# Designing a minibinder for a DUF2750 domain-containing protein

The target is a DUF2750 domain-containing protein from Bacteroidota: MKTKKDIENERTKLISGITNQLTLLVDDLQKQKPEKAFTIHVYEENMYWCVNWESTKLWKTDQFLKEYFQVQIWKSSEKYSLEGEHRVEDIFEHLSDQYFLYEGMTIQDLILMTDEIVEKTRAGVLEAVDKEIDSSY

The starting binder: GEIDERAVIEVKRQVEVLQEYVDAQMKKISELIEEGSLEALEEAKELLEAVMKNVPLKLEKIKKMIENILENA

Modelled complex:
């Protein structure tokens, strides 16, 4: 049986593992597409990461204020979910597209799939940066 | 009651969106004022009027999101 301390240690390992690998991913993306100005934002109290880039996508005549790919882990009942989602936002409106969703995961499952999480995020970001948005009125 | 953690994260994000909006608009307004032509000043006025309209609307939305979290707690 795992103690609360054991669970917190696994959670810390998961968070640091994903954060480190996503930071390396952002460095790689910035080398590959320097004009996009990729950055990472980590919400330290949460299992939530945003890979951000400068958007060229338009809503009406203006560029979206923010564009990013978010990776989020949350607990539902006794298990964890993991989601990757592309978002573009203006002050009032946003568009989102889910790239992956895994449910019923343990923390150890997530630790073991950290490489897969990062590679799915790489693929999602590279697809999203080139994807056209239908912004017709 | 239980706090919906995903809803709280969404509120955090919407606060950040509002901050970034204001920062971007103030930067544009400042640049237009520095340019100083009549056309630039008219554009700066229009941008400022939009900010004055949009910020309270966004704040009300954020307030309602927080109220919903509290009601469901």
């Amino acid at each position: 049986m795992k103690t609360k301390k054991d669970i917190e240690n696994e959670r810390t390992k998961l968070i640091s593992g994903i954060t480190n690998q996503l930071t390396l991913l952002v460095d790689d993306l910035q080398k590959q597409k320097p004009e996009k100005a990729f950055t990472i934002h980590v919400y330290e109290e949460n299992m939530y990461w945003c890979v951000n880039w400068e958007s060229t996508k338009l809503w009406k005549t203006d560029q979206f204020l923010k564009e990013y790919f978010q990776v989020q882990i949350w607990k539902s009942s006794e298990k964890y979910s993991l989601e990757g989602e592309h978002r573009v936002e203006d002050i009032f409106e946003h568009l989102s597209d889910q790239y992956f969703l895994y449910e019923g995961m343990t923390i150890q499952d997530l630790i073991l799939m950290t490489d897969e999480i990062v590679e799915k995020t790489r693929a999602g970001v590279l697809e999203a940066v080139d994807k056209e948005i239908d912004s017709s009125y | 009651g239980e706090i919906d953690e995903r809803a709280v994260i969404e509120v955090k994000r919407q606060v950040e969106v509002l901050q970034e909006y204001v920062d971007a608009q103030m930067k544009k307004i400042s640049e237009l004022i520095e340019e100083g032509s009549l056309e630039a000043l008219e554009e700066a006025k229009e941008l400022l009027e939009a900010v004055m309209k949009n910020v309270p609307l966004k704040l009300e939305k954020i307030k309602k999101m927080i109220e919903n979290i509290l009601e469901n707690a």

All structures and binding effects here come from computation rather than measurement.

## Methionine in place of Val17

Would this candidate bind less well than the starting design? No, it is predicted to bind about as well. Val17, on the binder's first helix, rests against target Ile91. The longer methionine also reaches target Lys66, Glu89 and Asp90, but binder Glu20 stops packing against Lys66, perhaps offsetting the gain. Valine stays.

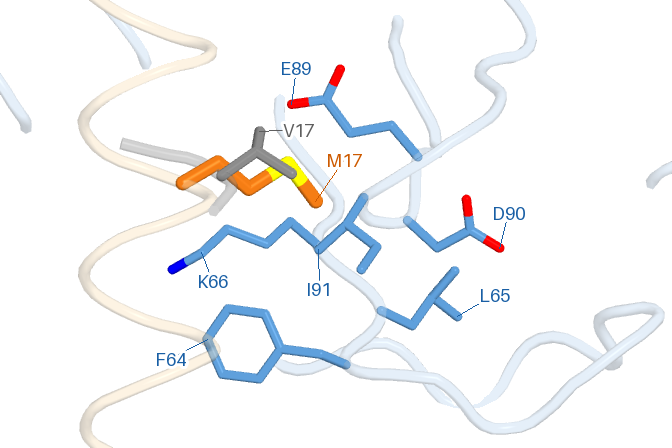
Methionine (orange) in place of Val17 (gray), with target residues (blue) including Lys66, Glu89 and Ile91. In every panel, a dashed line is a polar contact in that particular model; the text goes by what most predictions agree on, which may be fewer bonds.

## Glutamine in place of Arg6, histidine in place of Glu10, lysine in place of Arg13

What do these first-helix mutations do to binding? They reduce it in the prediction and are dropped. Arg6 and Glu10 form salt bridges with target Glu83 and Arg87, while Arg13 lies against target Tyr68. The candidate cannot be placed reliably, so lost charge pairing is only a plausible cause.

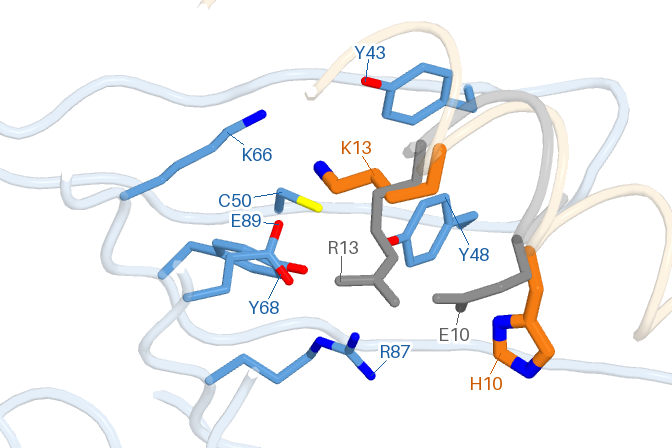
Lysine in place of Arg13 and histidine in place of Glu10, with target Tyr68 and Arg87.

## Aspartate in place of Ile9, glutamine in place of Lys12, leucine in place of Glu20

Should this trio count as a gain? No, it loses predicted binding. Its pose is uncertain, but it puts a charge where Ile9 meets target Asn46 and Tyr48, and removes the charges that pair with target Glu45 and Lys66. Any of these could hurt.

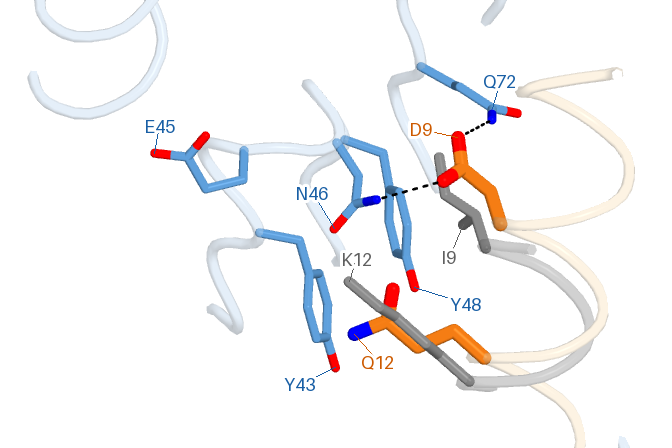
Aspartate in place of Ile9 and glutamine in place of Lys12, with target Glu45, Asn46 and Tyr48.

## Glutamine in place of Arg6, isoleucine in place of Leu57

Would this pair weaken binding? Yes, according to the prediction, which yields no dependable pose. Arg6 normally pairs with target Glu83, lies against Trp74 and hydrogen-bonds to Gln72. Leu57, on the binder's second helix, touches target Phe92. Losing arginine looks costly again, though that mutation is not isolated.

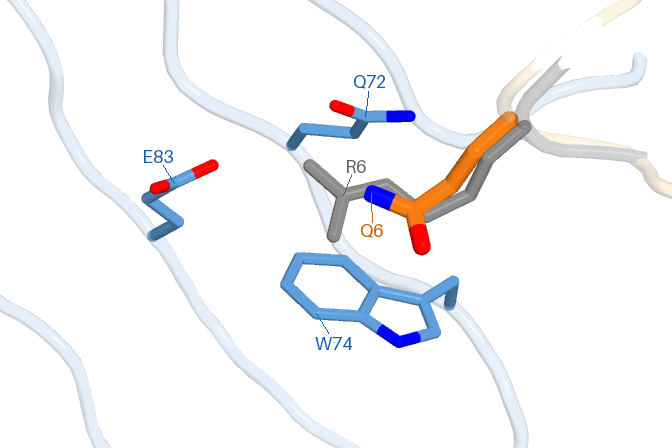
Glutamine in place of Arg6, with target Gln72, Trp74 and Glu83.

## Glutamine in place of Tyr21

What happens with glutamine at position 21? Predicted binding falls sharply, leaving the binder's placement unclear. Tyr21 sits against target Ile91, and a smaller polar amide probably cannot cover that hydrophobic side chain as a ring does.

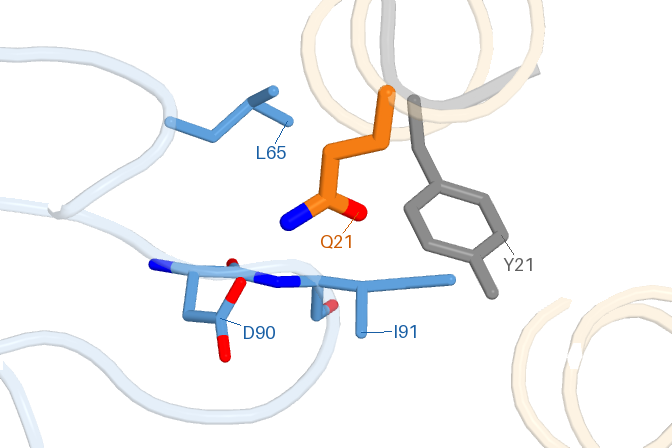
Glutamine in place of Tyr21, overlaid on the earlier design's pose, with target Leu65, Asp90 and Ile91.

## Isoleucine in place of Val17

Does isoleucine here count as a gain? Yes, predicted binding improves, making this the best design so far. Where valine touches target Ile91, isoleucine meets Phe64 and Glu89, plausibly thanks to its extra carbon. Binder Gln14 and Lys28 also gain hydrogen bonds to target Glu89 and the Gln63 backbone, respectively.

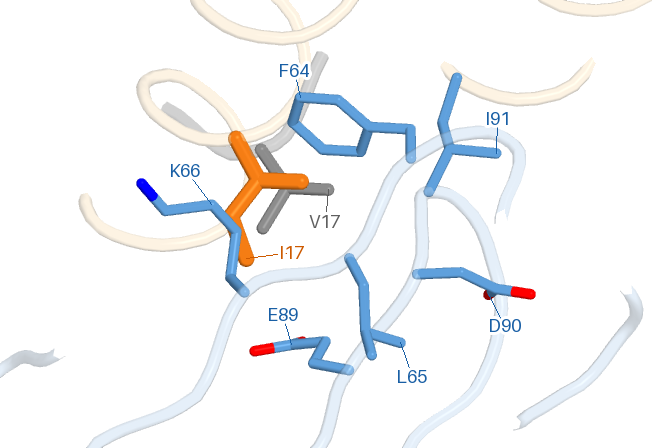
Isoleucine in place of Val17, with target Phe64, Glu89 and Ile91.

## Methionine in place of Ile9, lysine in place of Gln14, alanine in place of Lys58

Would this candidate bind less well than the best design so far? No, it is predicted to bind better, and all three mutations are kept. Met9 retains target Asn46 and Tyr48 and adds Tyr43. Lys14 turns a hydrogen bond with target Glu89 into a salt bridge, bonds to the Asp90 backbone and touches Ile91. On the second helix, Ala58 gives up a hydrogen bond but still meets target Ile91 and Phe92. This comparison cannot divide the credit.

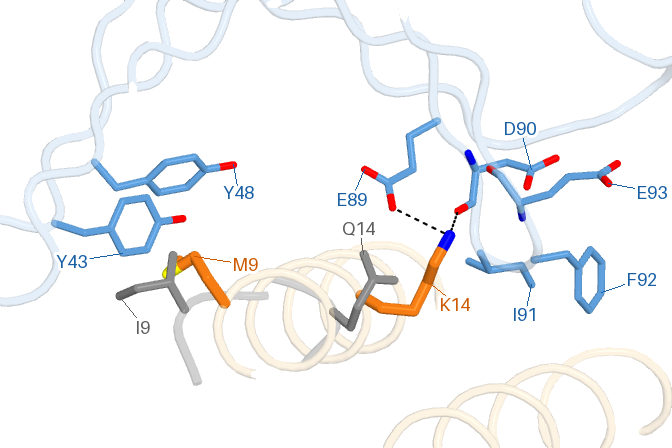
Methionine in place of Ile9 and lysine in place of Gln14, with target Tyr43, Tyr48 and Glu89.

## Glutamine in place of Lys14

What comes of undoing just this mutation? A large drop in predicted binding, so lysine stays. Glutamine only grazes target Glu89 and Ile91, losing the salt bridge and backbone hydrogen bond. Binder Arg13 pairs with Glu89 instead, apparently without compensating.

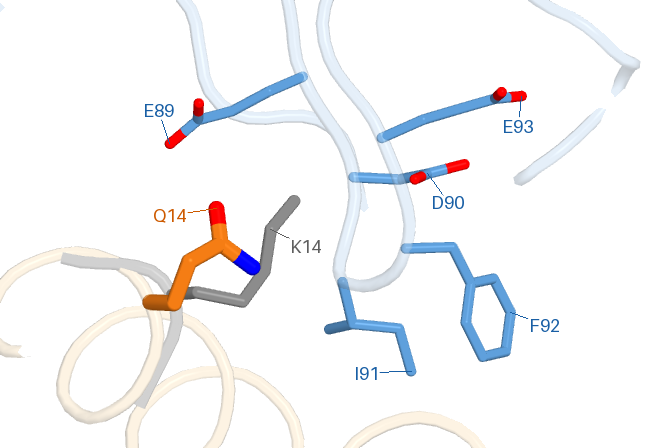
Glutamine in place of Lys14, with target Glu89, Asp90 and Ile91.

## Isoleucine in place of Arg13, lysine in place of Gln25

Is this pair a gain? Yes, computed binding improves, and both mutations carry forward. Ile13 loses arginine's hydrogen bond to target Tyr43 and its contact with Tyr68, but stays against Tyr43 and Tyr48, whose rings may suit a compact hydrophobic neighbor. Gln25 only brushes target Phe64, and Lys25 finds no lasting partner. Binder Lys14 also gains a hydrogen bond to the target's Glu93 backbone, so some benefit may be indirect.

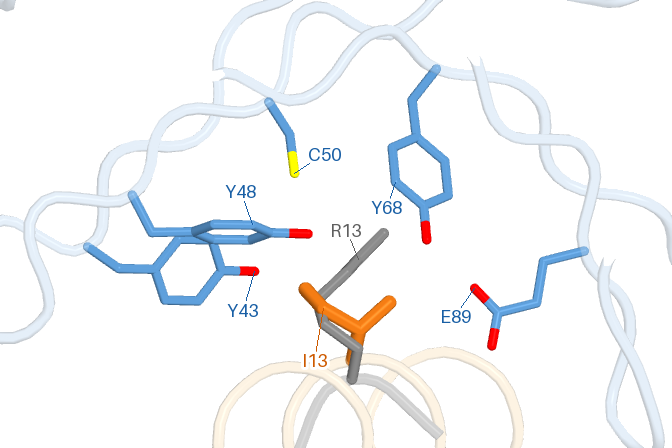
Isoleucine in place of Arg13, with target Tyr43, Tyr48 and Tyr68.

## Valine in place of Ile17

Would returning to valine weaken binding? Yes, in the prediction, so isoleucine stays. Both touch target Lys66, Glu89, Asp90 and Ile91, so the contacts do not explain the loss. Isoleucine may simply fit more snugly.

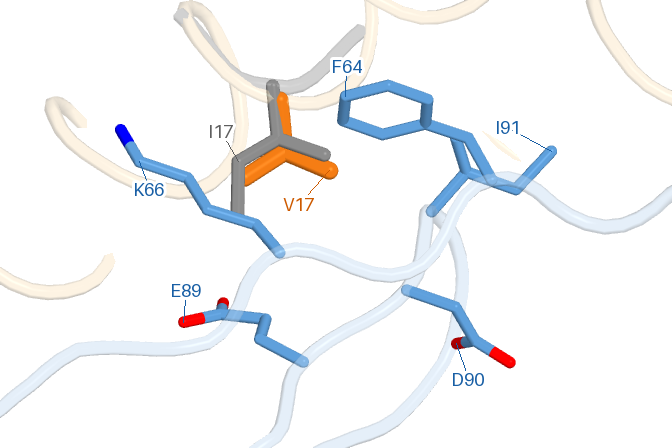
Valine in place of Ile17, with target Lys66, Glu89, Asp90 and Ile91.

## Glutamine in place of Met9, arginine in place of Lys14, serine in place of Glu20

How does this combination fare? Predicted binding falls steeply. Gln9 keeps methionine's partners and adds a hydrogen bond to target Asn46. Arg14 still pairs with target Glu89, but loses lysine's packing and shifts a backbone bond from Glu93 to Ile91. Ser20 forfeits the salt bridge to target Lys66. No single mutation can be blamed.

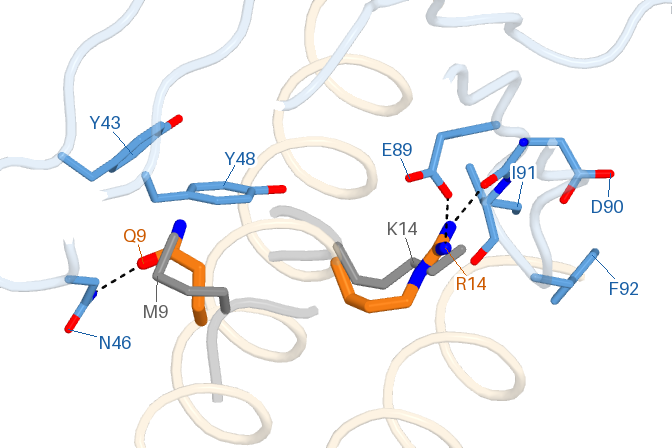
Arginine in place of Lys14 and glutamine in place of Met9, with target Asn46, Glu89 and Ile91.

## Proline in place of Glu20

Does proline bring a gain? No, modelled binding declines. Glutamate's contact with target Phe64 and salt bridge to Lys66 both disappear. Proline may also distort the first helix, which would fit the shifted contacts of binder Lys12, Ile13 and Leu18.

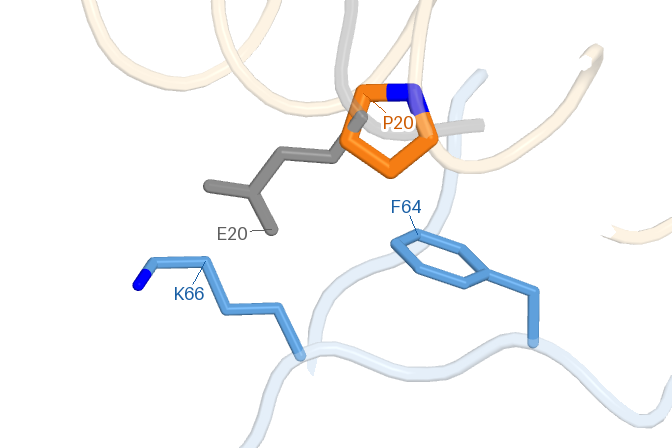
Proline in place of Glu20, with target Phe64 and Lys66.

## Threonine in place of Ile13, leucine in place of Lys14, asparagine in place of Glu20

Would this candidate bind less well? Yes, it is predicted to bind far less well, and no trustworthy pose emerges. Possible causes include less hydrophobic surface against target Tyr43 and Tyr48, and the loss of charged partners for target Glu89 and Lys66.

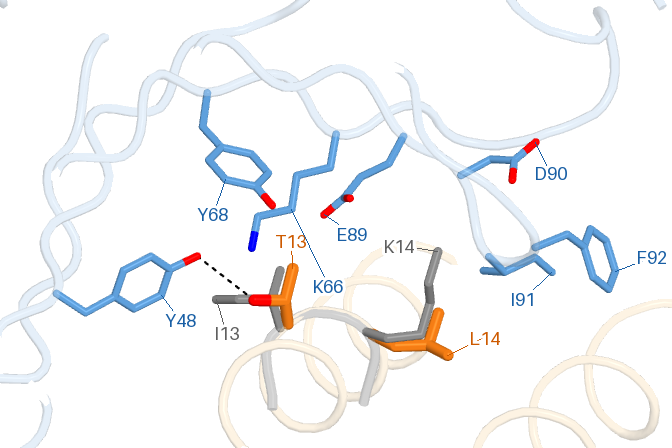
Leucine in place of Lys14 and threonine in place of Ile13, with target Tyr48, Glu89 and Ile91.

## Aspartate in place of Glu20

What does a shorter acid do here? Predicted binding shows no meaningful shift, and glutamate stays. Aspartate still touches target Phe64 and pairs with Lys66, suggesting that charge matters more than length.

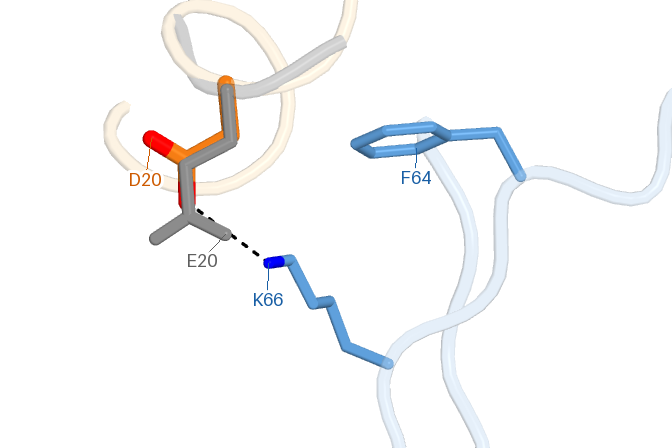
Aspartate in place of Glu20, with target Phe64 and Lys66.

## Histidine in place of Glu5, aspartate in place of Glu10

Should these mutations count as a gain? No, their predicted effect is neutral, and neither is kept. Binder position 5 only skims target Gln72 either way, and Asp10 preserves the salt bridge to target Arg87.

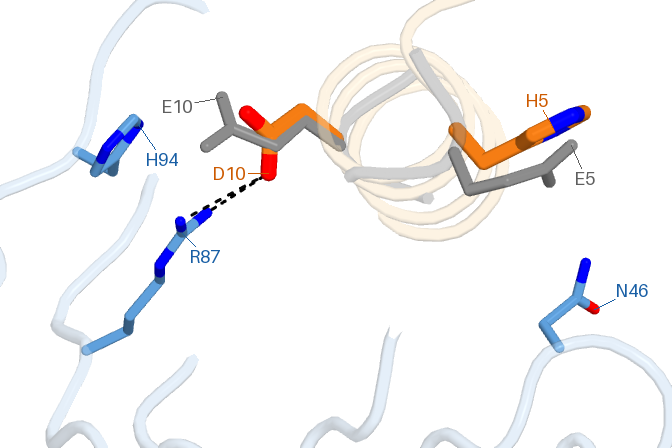
Aspartate in place of Glu10 and histidine in place of Glu5, with target Asn46, Arg87 and His94.

## Tyrosine in place of Leu18, methionine in place of Leu57

Would replacing these leucines weaken binding? Yes, the prediction is worse. Leu18 nestles against target Ile91, whereas tyrosine hardly engages it, perhaps because the ring fits poorly. Met57 still meets target Phe92, but binder Lys61 loses its hydrogen bond to that residue's backbone. Either mutation could be responsible.

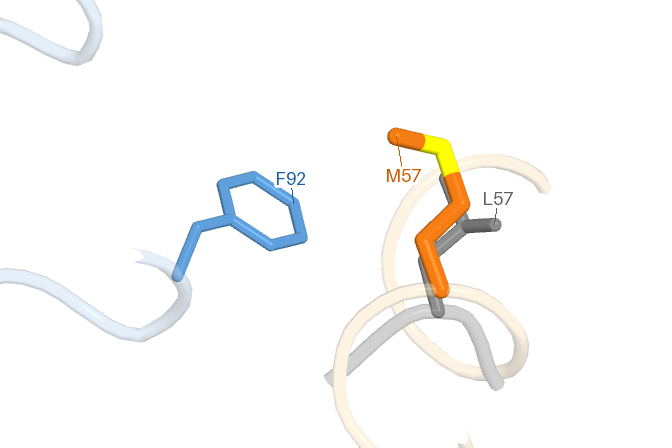
Methionine in place of Leu57, with target Phe92.

## Alanine in place of Ile13

What follows from trimming this side chain? A large reduction in predicted binding. Alanine loses isoleucine's contacts with target Tyr43 and Tyr48, and binder Glu16 also stops packing against Tyr43. A methyl group seems too small to cover these rings.

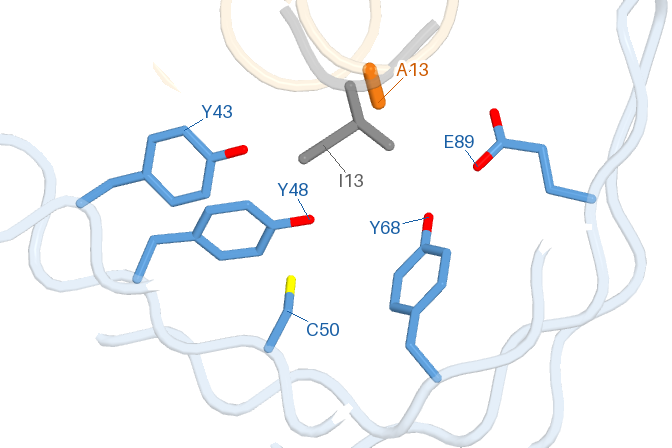
Alanine in place of Ile13, with target Tyr43, Tyr48 and Glu89.

## What this target wants from a binder

The best design overall carries Met9, Ile13, Lys14, Ile17, Lys25 and Ala58, and is predicted to bind far better than the start: GEIDERAVMEVKIKVEILQEYVDAKMKKISELIEEGSLEALEEAKELLEAVMKNVPLALEKIKKMIENILENA

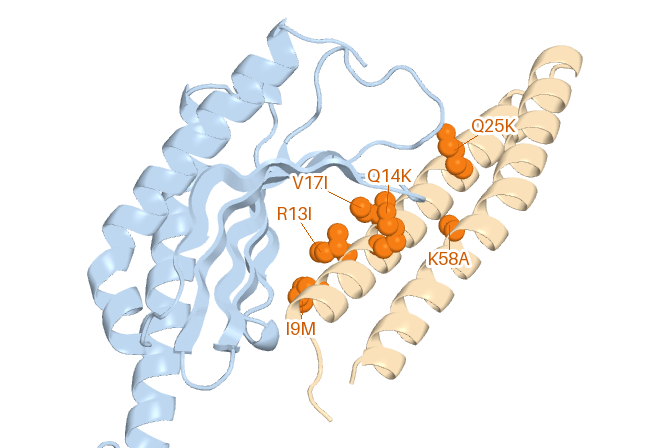
The final complex, with the target pale blue, the binder pale orange and side chains that differ from the start as orange spheres.

The predictions favor substantial hydrophobic side chains along the binder's first helix. Met9 and Ile13 cover target Tyr43 and Tyr48, while binder Ile17, Leu18 and Tyr21 gather around target Ile91. From the second helix, Asn54, Leu57 and Ala58 meet target Phe92.

They also favor complementary charges: lysine at binder position 14 for target Glu89 and the nearby backbone, probably arginine at 6 for target Glu83, and acids of either length at 10 and 20 for target Arg87 and Lys66.

The clearest mutations to avoid are alanine at 13 and glutamine at 14 or 21, each of which alone brings a large predicted loss. Valine at 17 and proline at 20 are also disfavored.